Design review of a nanobody against an Erysipelotrichales phosphoesterase

The starting design was a 115-residue nanobody, modelled against a patch of loops, strands and helix on a phosphoesterase from Erysipelotrichales. All structures and effects on binding described here came from computation, not experiment.

Target sequence: MKIGIISDTHNVLRNDVLEELQTCDYILHAGDIMKEEILEKLKKTAPLIVVKGNNDYLMLNEEEYFTLAGYRFYMVHQIGEKKDVDFYIYGHSHRYECYIQNGVQYLNPGSCGRKRFSLPLTYIILILNPNGYEIIQKDVQ

Starting nanobody: QLQLVESGGGLVQAGGSMRLSCAASRNVANLLVGWHRQAPGKQRELVAKIERTTTSYADSVKGRFTISRDNTKNTVYLQMNSLKVEDTAVYYCAALIRPLSEIYWGQGTQVTVSS

A model of the two together, with the target as the first chain:
């Protein structure tokens, strides 16, 4: 199972990012989409799970729990309380982060939309298999 | 699938009150449900939403509008008080399906506020 993980697009959906997402089984968006047209374009690209960011005017849930390929996920825009899951997905900082804490895989894809404070544009491709997973950091530009 | 039917719209004088109803074809107690409105020539805007017991409102309606629900009737309400001409719009009920972010829309109900 191939999962595209993006965040903090802020009205920008780049063509090379969209082309990669077209090959994914699911898209996860950790918030700050802003324009409804971006949300609609992502929905047309693959099955989408999205949470509300602090800059969103859209009707979105604040957090989501879900299971993909037998793995348990929690997604929220701003990292907060610990959760008993396999993957903890968040955004907000525009900074790529990937670490394990207490058996939980924390992932922040960074921003793949607009540049902020000279931070690189990034996203994640997550490959789920029955016996493990692979995390691929993708750099935009 | 989920069906949403709005009712309760119509003509009301400025300063008046009106209650909109959104009847759902199945239980929506665990879903995010919201009211949107679209005035002629304007973009659709979210005016109120409810998830479980948590409610939120657009600044333009805060203090005048109240969203609520009756889970025994699968119905969500929008109580609109101190109505203004600017509140004139088609009002839509919407529900967000978890975990996929799909929105189901009602057909809309017209609210017209006369001066």
């Amino acid at each position: 199972m191939k999962i595209g993980i993006i965040s903090d697009t802020h009205n920008v959906l780049r063509n090379d990012v969209l082309e990669e997402l077209q090959t994914c089984d699911y898209i996860l968006h950790a918030g700050d989409i802003m324009k409804e047209e971006i949300l609609e374009k992502l929905k047309k690209t693959a099955p989408l799970i999205v949470v509300k960011g602090n800059n969103d005017y859209l009707m979105l849930n604040e957090e989501e729990y879900f299971t993909l390929a037998g793995y348990r996920f929690y997604m929220v825009h701003q990292i907060g309380e610990k959760k008993d899951v396999d993957f903890y997905i968040y955004g907000h900082s525009h900074r790529y982060e990937c670490y394990i804490q207490n058996g939980v895989q924390y992932l922040n894809p960074g921003s793949c939309g607009r540049k902020r404070f000279s931070l690189p544009l990034t996203y994640i491709i997550l490959i789920l298999n029955p016996n493990g997973y692979e995390i691929i950091q993708k750099d935009v530009q | 699938q989920l069906q949403l039917v709005e009712s309760g719209g119509g003509l009301v004088q400025a300063g008046g009150s009106m209650r909109l109803s959104c009847a759902a074809s199945r239980n929506v107690a665990n879903l995010l449900v919201g009211w949107h409105r679209q005035a002629p020539g304007k973009q659709r805007e979210l005016v109120a939403k409810i998830e479980r017991t948590t409610t939120s409102y657009a600044d333009s309606v805060k203090g005048r509008f109240t969203i609520s629900r009756d889970n025994t009737k699968n119905t969500v309400y929008l109580q609109m008080n101190s109505l203004k001409v600017e509140d004139t719009a088609v009002y839509y009920c919407a529900a967000l399906i978890r975990p996929l972010s799909e929105i189901y829309w009602g057909q809309g109900t017209q609210v017209t506020v006369s001066s």

Residues are numbered sequentially along each chain, not by an antibody scheme. The binder gathered Leu32 of CDR1, framework residues His36 and Leu46, and Ala94 and Leu96 of CDR3 around the target's loop residue Met59. Further along CDR3, Arg98 through Ser101 reached the target's strands and Lys43 in a helix, while framework Arg44 formed a salt bridge with target Glu36. Each mutant was made from, and compared with, the best design so far, called the incumbent.

The first mutant combined R98N and P99L in CDR3. Arg98 had rested on target Asn61, hydrogen-bonded to the backbone of Glu63 and formed a salt bridge with Glu64, while Pro99 had lain against the target's strand residues Ile49 and Phe66. The mutant's predicted grip was far looser than before. It could not be placed reliably on the target, so no contacts explained the loss, and neither swap could be blamed alone.

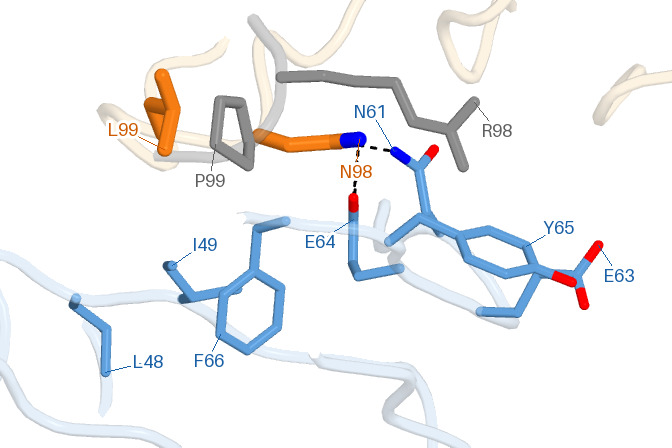
R98N and P99L near target Ile49, Glu64 and Phe66, with old side chains in gray, new ones in orange and target residues in blue. In every panel, a dashed line is a polar contact in that particular model; only those that persist from model to model count as bonds in the text.

R98L and P99E replaced the same two residues, the partners of target Glu64 and of Ile49 and Phe66. Once these swaps were made, the modelled interaction was severely undermined, and no dependable pose emerged. Giving up a salt bridge while bringing a carboxylate to a hydrophobic patch may have been costly.

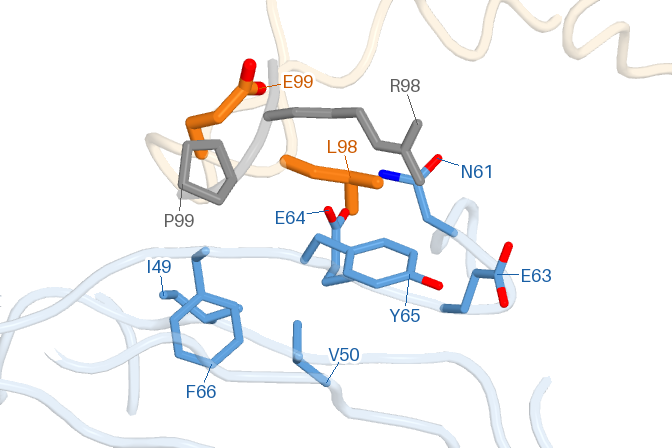
R98L and P99E laid onto the earlier design's pose, near target Ile49, Glu64 and Phe66.

L32R changed the CDR1 leucine that touched target Met59 and Leu60. This binder was predicted to be a much weaker hit than the incumbent. Its placement was uncertain, but a long, charged side chain probably suited those two nonpolar neighbours poorly.

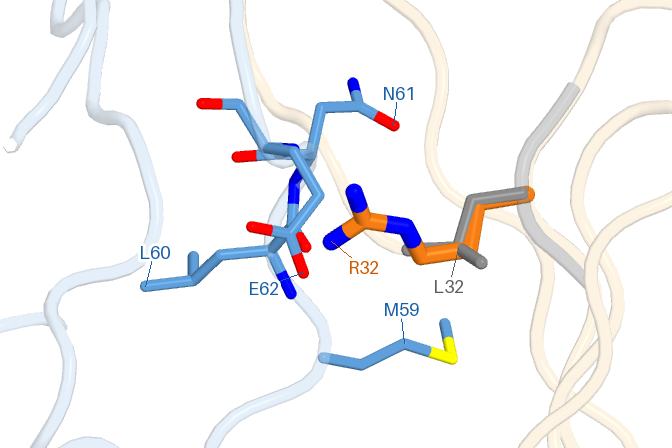
L32R laid onto the earlier design's pose, beside target Met59 and Leu60.

L32D and L96Y changed both of the binder leucines that lay against target Met59 and Leu60. The pair was expected to weaken binding greatly, and the starting design remained the incumbent. No trustworthy pose was found. Burying an aspartate was a plausible penalty, although this mutant could not separate it from the effect of the tyrosine.

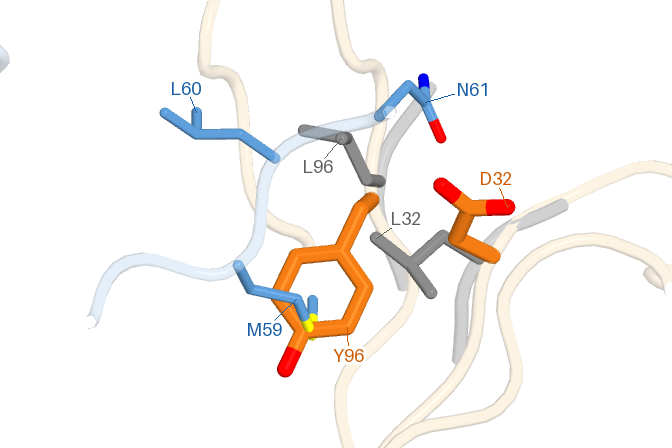
L32D and L96Y laid onto the earlier design's pose, beside target Met59, Leu60 and Asn61.

R98G and L100F removed the arginine paired with target Glu64 and enlarged the leucine resting on target Tyr26 and Pro47. The computed grip was far tighter, and this mutant became the incumbent. Phe100 kept both partners and added target Ile49, while Gly98 only grazed Glu64. Elsewhere, binder Lys49 met target Tyr57, binder Leu32 left target Leu60, and binder Ser101 lost its hydrogen bond to the backbone of target Val50. The aromatic ring may have covered the hydrophobic patch more fully, and glycine may have let the loop settle, but the credit belonged to the pair.

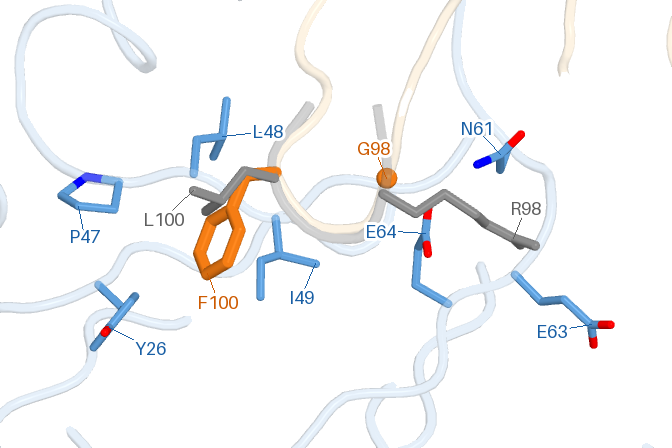
R98G and L100F with target Tyr26, Pro47, Ile49 and Glu64.

S101G stripped the side chain from a CDR3 serine whose backbone hydrogen-bonded to target Lys43. With this swap, the predicted interaction was badly undermined. Gly101 kept that bond, so the contacts did not explain the result; extra flexibility in the loop was one possibility.

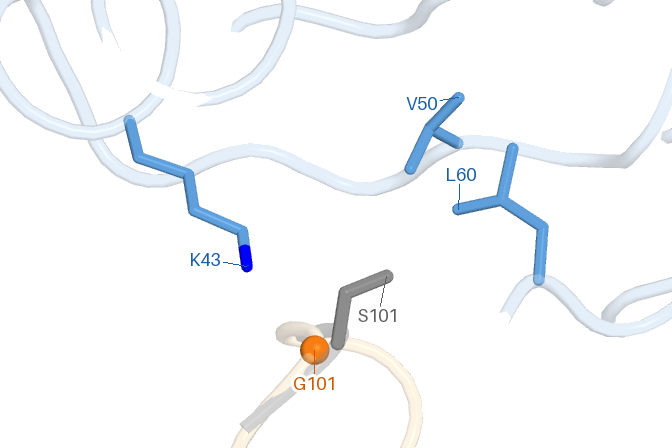
S101G beside target Lys43, Val50 and Leu60.

P99H replaced the proline lying on target Ile49 and Phe66. The resulting binder was computed to be a far weaker hit than the incumbent. His99 merely brushed target Leu48, Ile49, Glu64 and Tyr65. Proline probably supplied both a compact nonpolar surface and a backbone restraint that histidine could not reproduce.

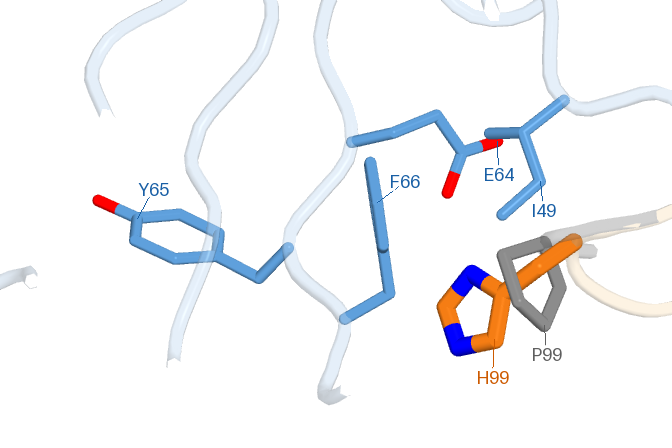
P99H near target Ile49, Glu64, Tyr65 and Phe66.

L96S put a small polar residue in place of the CDR3 leucine touching target Met59 and Leu60. It was expected to weaken binding sharply. Ser96 scarcely reached Met59, and the binder's Ser56 and Tyr57 lost their backbone hydrogen bonds to the target's Tyr57. Removing hydrophobic bulk here seemed to unsettle CDR2 as well.

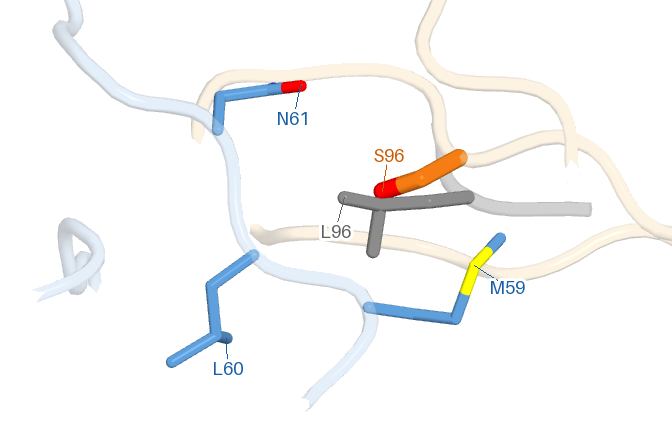
L96S beside target Met59, Leu60 and Asn61.

I103N altered a CDR3 isoleucine in only glancing contact with target Lys43 and Met59. The modelled grip was looser than the incumbent's. Asn103 stayed just as peripheral, and binder Leu32 even regained target Leu60, so the contacts offered no clear cause. A nonpolar rim around Met59 may have been preferable.

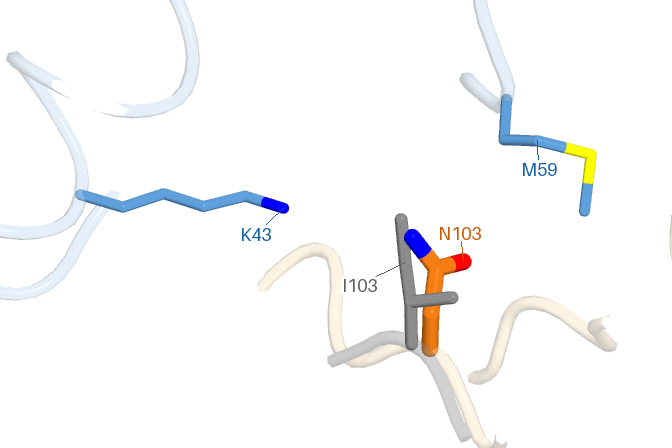
I103N near target Lys43 and Met59.

L96V and F100L shrank two CDR3 side chains, the first lying on target Met59 and Leu60 and the second on Tyr26, Pro47 and Ile49. Once both were made, the computed interaction was weakened. Val96 held only Met59 and Leu100 only Pro47. The CDR2 backbone bonds to target Tyr57 also disappeared, though binder Leu32 regained target Leu60. Reduced hydrophobic coverage at either position could have accounted for the decline.

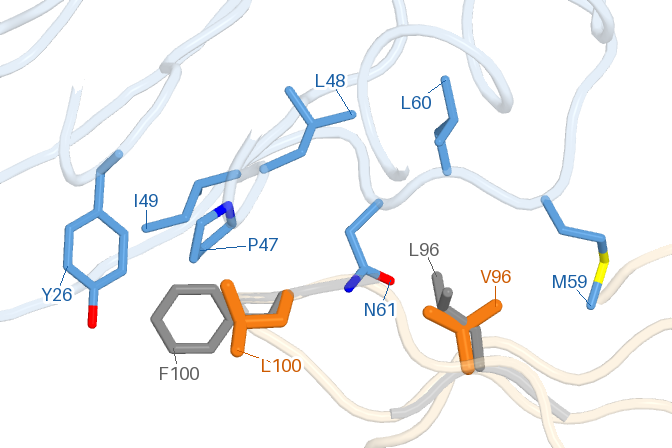
L96V and F100L with target Tyr26, Pro47, Ile49, Met59 and Leu60.

E51Q and A58I both fell in CDR2, where Glu51 had skimmed target Asn61 and the backbone of Ala58 had hydrogen-bonded to target Tyr57. This binder was predicted to be a stronger hit than the incumbent, and both swaps were carried forward. Gln51 hydrogen-bonded to Asn61, Ile58 traded the backbone bond for packing against the tyrosine, and binder Leu32 recovered target Leu60. An amide that could both donate and accept hydrogen bonds may have suited Asn61, and isoleucine offered the tyrosine more nonpolar surface, but their shares were not separated.

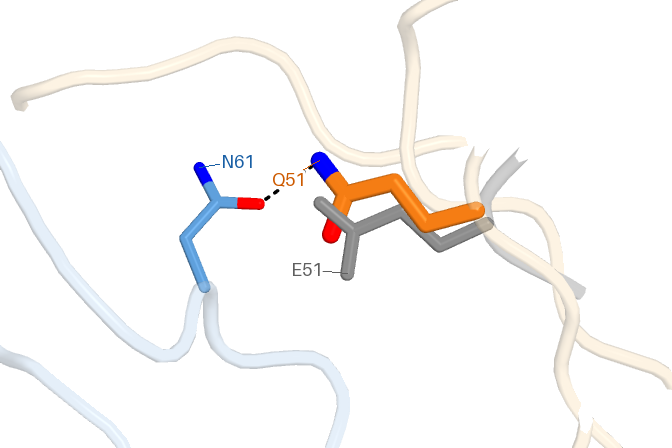
E51Q beside target Asn61.

L96Y, this time alone, replaced a leucine that now touched target Met59, Leu60 and Asn61. It was expected to leave binding about as it was, and was not kept. Tyr96 held all three partners. Binder Ser101 gained a hydrogen bond to the backbone of target Leu48, while binder Phe100 lost target Pro47. Position 96 apparently had room for a ring, which pointed to L32D as the likelier problem in the earlier pairing, albeit on a different background.

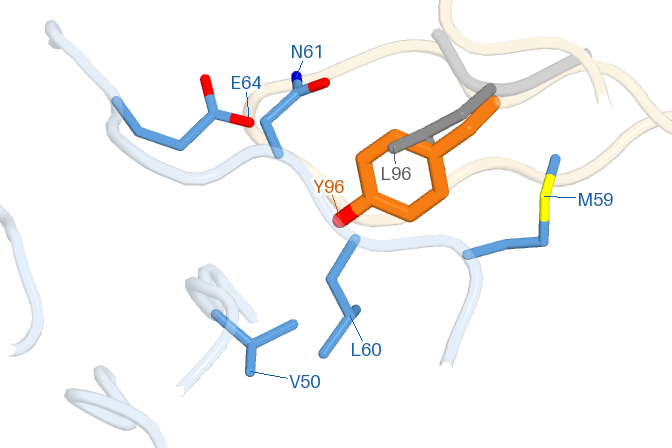
L96Y among target Met59, Leu60 and Asn61.

G34A added a methyl group to a CDR1 glycine at the fringe of target Met59, and P99Y replaced the proline on target Ile49 and Phe66. The predicted grip was much looser than before. Binder Ala34 and Ala94 both met Met59, and Tyr99 kept the proline's partners while adding target Glu64. However, binder Leu32, His36 and Leu46 lost their packing on target Leu60, Met59 and Tyr57, respectively. Either crowding near Met59 or a reshaped CDR3 may have shifted the binder out of its seat.

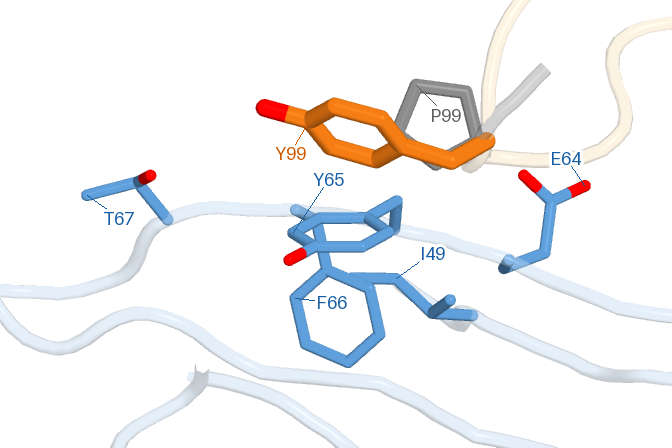
P99Y near target Ile49, Glu64 and Phe66.

Y57V changed the binder's Tyr57 in CDR2, whose backbone hydrogen-bonded to the target's Tyr57. After the swap, the modelled interaction was about as strong as in the incumbent, which stayed in place. Val57 made only faint contact with the target tyrosine, suggesting that neither the binder's ring nor that particular bond was essential.

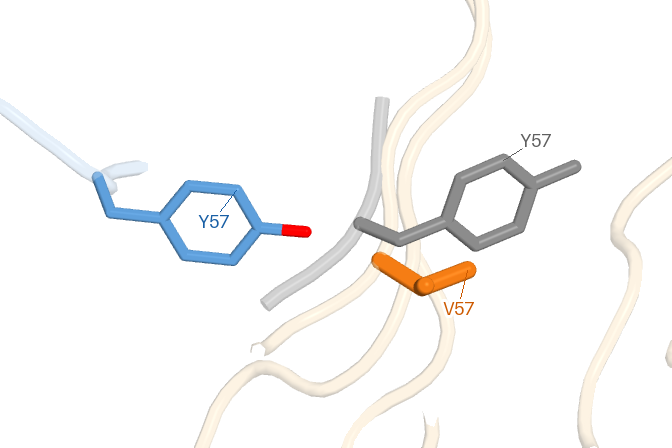
The binder's Y57V swap beside the target's Tyr57.

S56L enlarged the neighbouring CDR2 serine, which also bonded through its backbone to target Tyr57. This binder was computed to be a much weaker hit than the incumbent. Leu56 found no stable contact, binder Leu46 lost target Tyr57 and Leu58, and binder Lys49 lost the same tyrosine. A small or polar residue here was probably needed for the target loop to nestle against CDR2 and the framework.

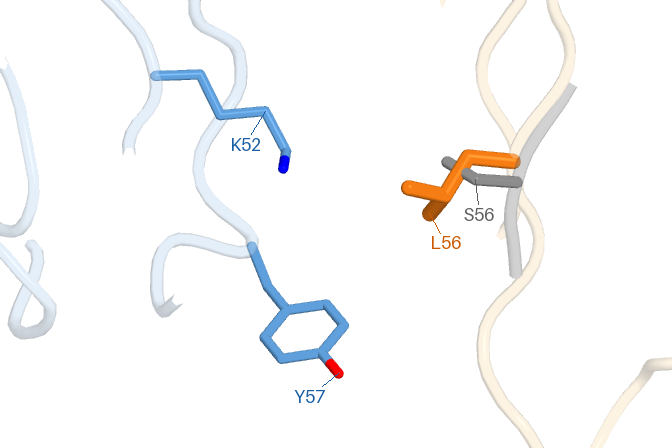
S56L near target Lys52 and Tyr57.

L32I changed the branching of the leucine on target Met59 and Leu60, while I58A undid the swap that had put isoleucine against target Tyr57. Together they were expected to weaken binding. Ile32 touched Met59 and Asn61 but not Leu60, and Ala58 still lay against the tyrosine and recovered its backbone bond. Binder Leu96 lost target Asn61, and binder Pro99 lost target Phe66. The altered shape at 32, the smaller surface at 58, or both may have been responsible.

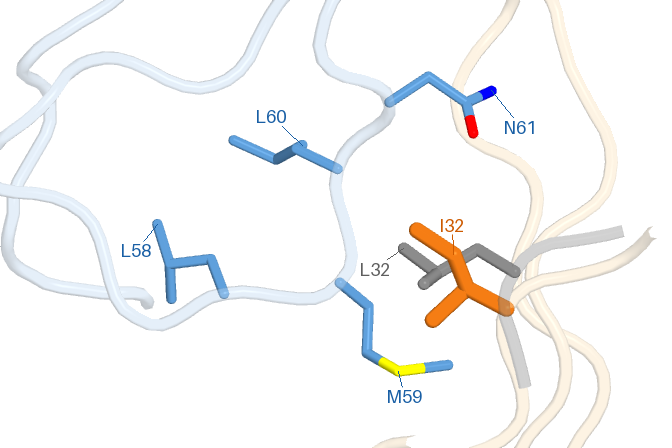
L32I beside target Met59, Leu60 and Asn61.

S101N lengthened the CDR3 serine that held target Lys43 through a backbone hydrogen bond. The predicted grip was tighter than before, and this mutant became the incumbent. Asn101 kept that bond, added hydrogen bonds to target Lys43 and the backbone of Met59, and packed against Lys43 and Val50. Binder Leu46 lost its contact with Met59. The longer amide side chain probably bridged the target's helix and loop in a way serine could not.

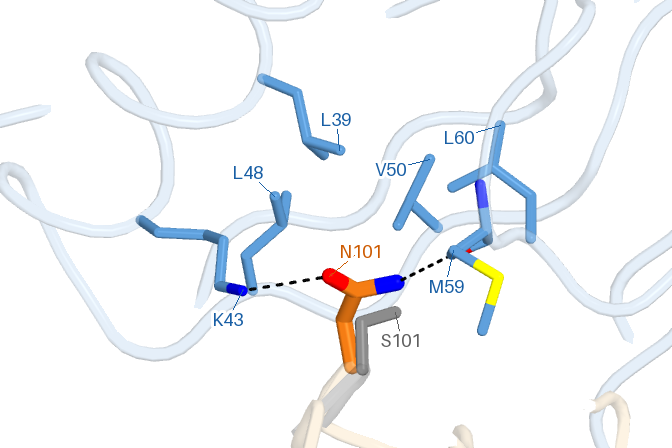
S101N among target Lys43, Val50 and Met59.

L32I and P99F replaced the leucine on target Met59 and Leu60 and the proline that now touched target Ile49, Glu64 and Phe66. Once they were made, the computed interaction was heavily undermined. Ile32 kept only Met59, and Phe99 kept Ile49 and Phe66. Binder Gln51 and Leu96 let go of target Asn61, and binder Ile103 of Met59. Gains elsewhere, including a salt bridge from binder Arg44 to target Glu36, did not compensate. Neither swap was isolated, but the result fitted the idea that shape mattered at these positions beyond hydrophobicity.

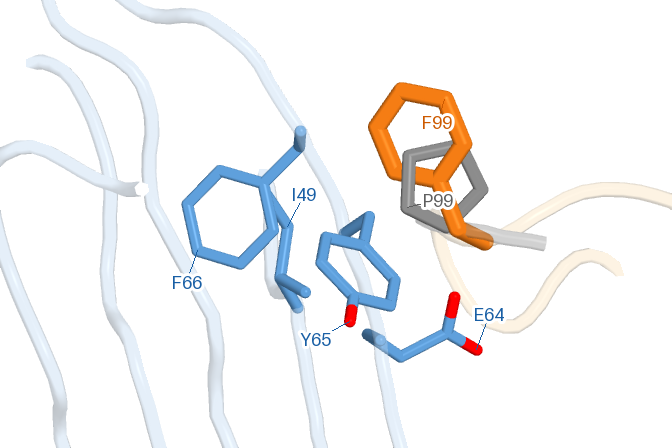
P99F near target Ile49, Glu64 and Phe66.

The best design overall carried E51Q, A58I, R98G, L100F and S101N. It was predicted to bind far better than the start, and its interface was modelled with confidence.

Final nanobody: QLQLVESGGGLVQAGGSMRLSCAASRNVANLLVGWHRQAPGKQRELVAKIQRTTTSYIDSVKGRFTISRDNTKNTVYLQMNSLKVEDTAVYYCAALIGPFNEIYWGQGTQVTVSS

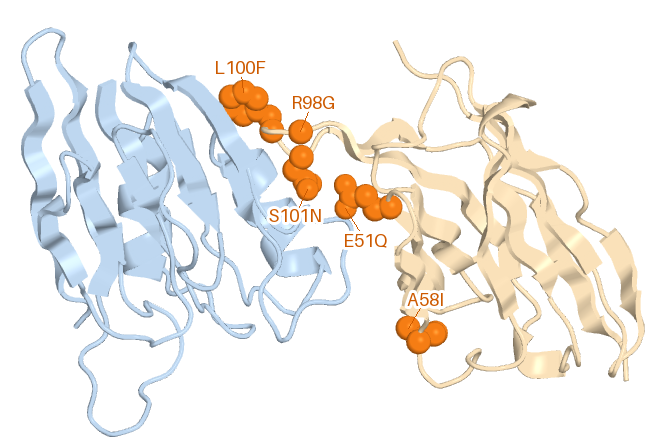
The whole final complex, with the target in pale blue, the binder in pale orange and the side chains that differ from the start as orange spheres.

The predictions favored a binder that enclosed target Met59 and Leu60 in largely nonpolar side chains. That meant leucine at binder position 32, a large residue such as leucine or tyrosine at 96, and isoleucine at 103, with the unvaried His36 alongside. Across the target's strands they favored Pro99 on Ile49 and Phe66, and Phe100, introduced with Gly98, on Tyr26, Pro47 and Ile49. Amides suited the polar sites, with binder Asn101 reaching target Lys43 and binder Gln51, introduced with Ile58, reaching target Asn61. Around the target's Tyr57, the preferred arrangement was serine at binder position 56 with packing from Leu46, Lys49 and Ile58, while binder position 57 tolerated valine.

The predictions argued against charge at binder position 32, leucine's bulk at 56, a small side chain at 96, glycine at 101 and asparagine at 103. They also favored leaving Pro99 alone: every mutant that replaced it fared far worse, although only histidine was tested without a second swap.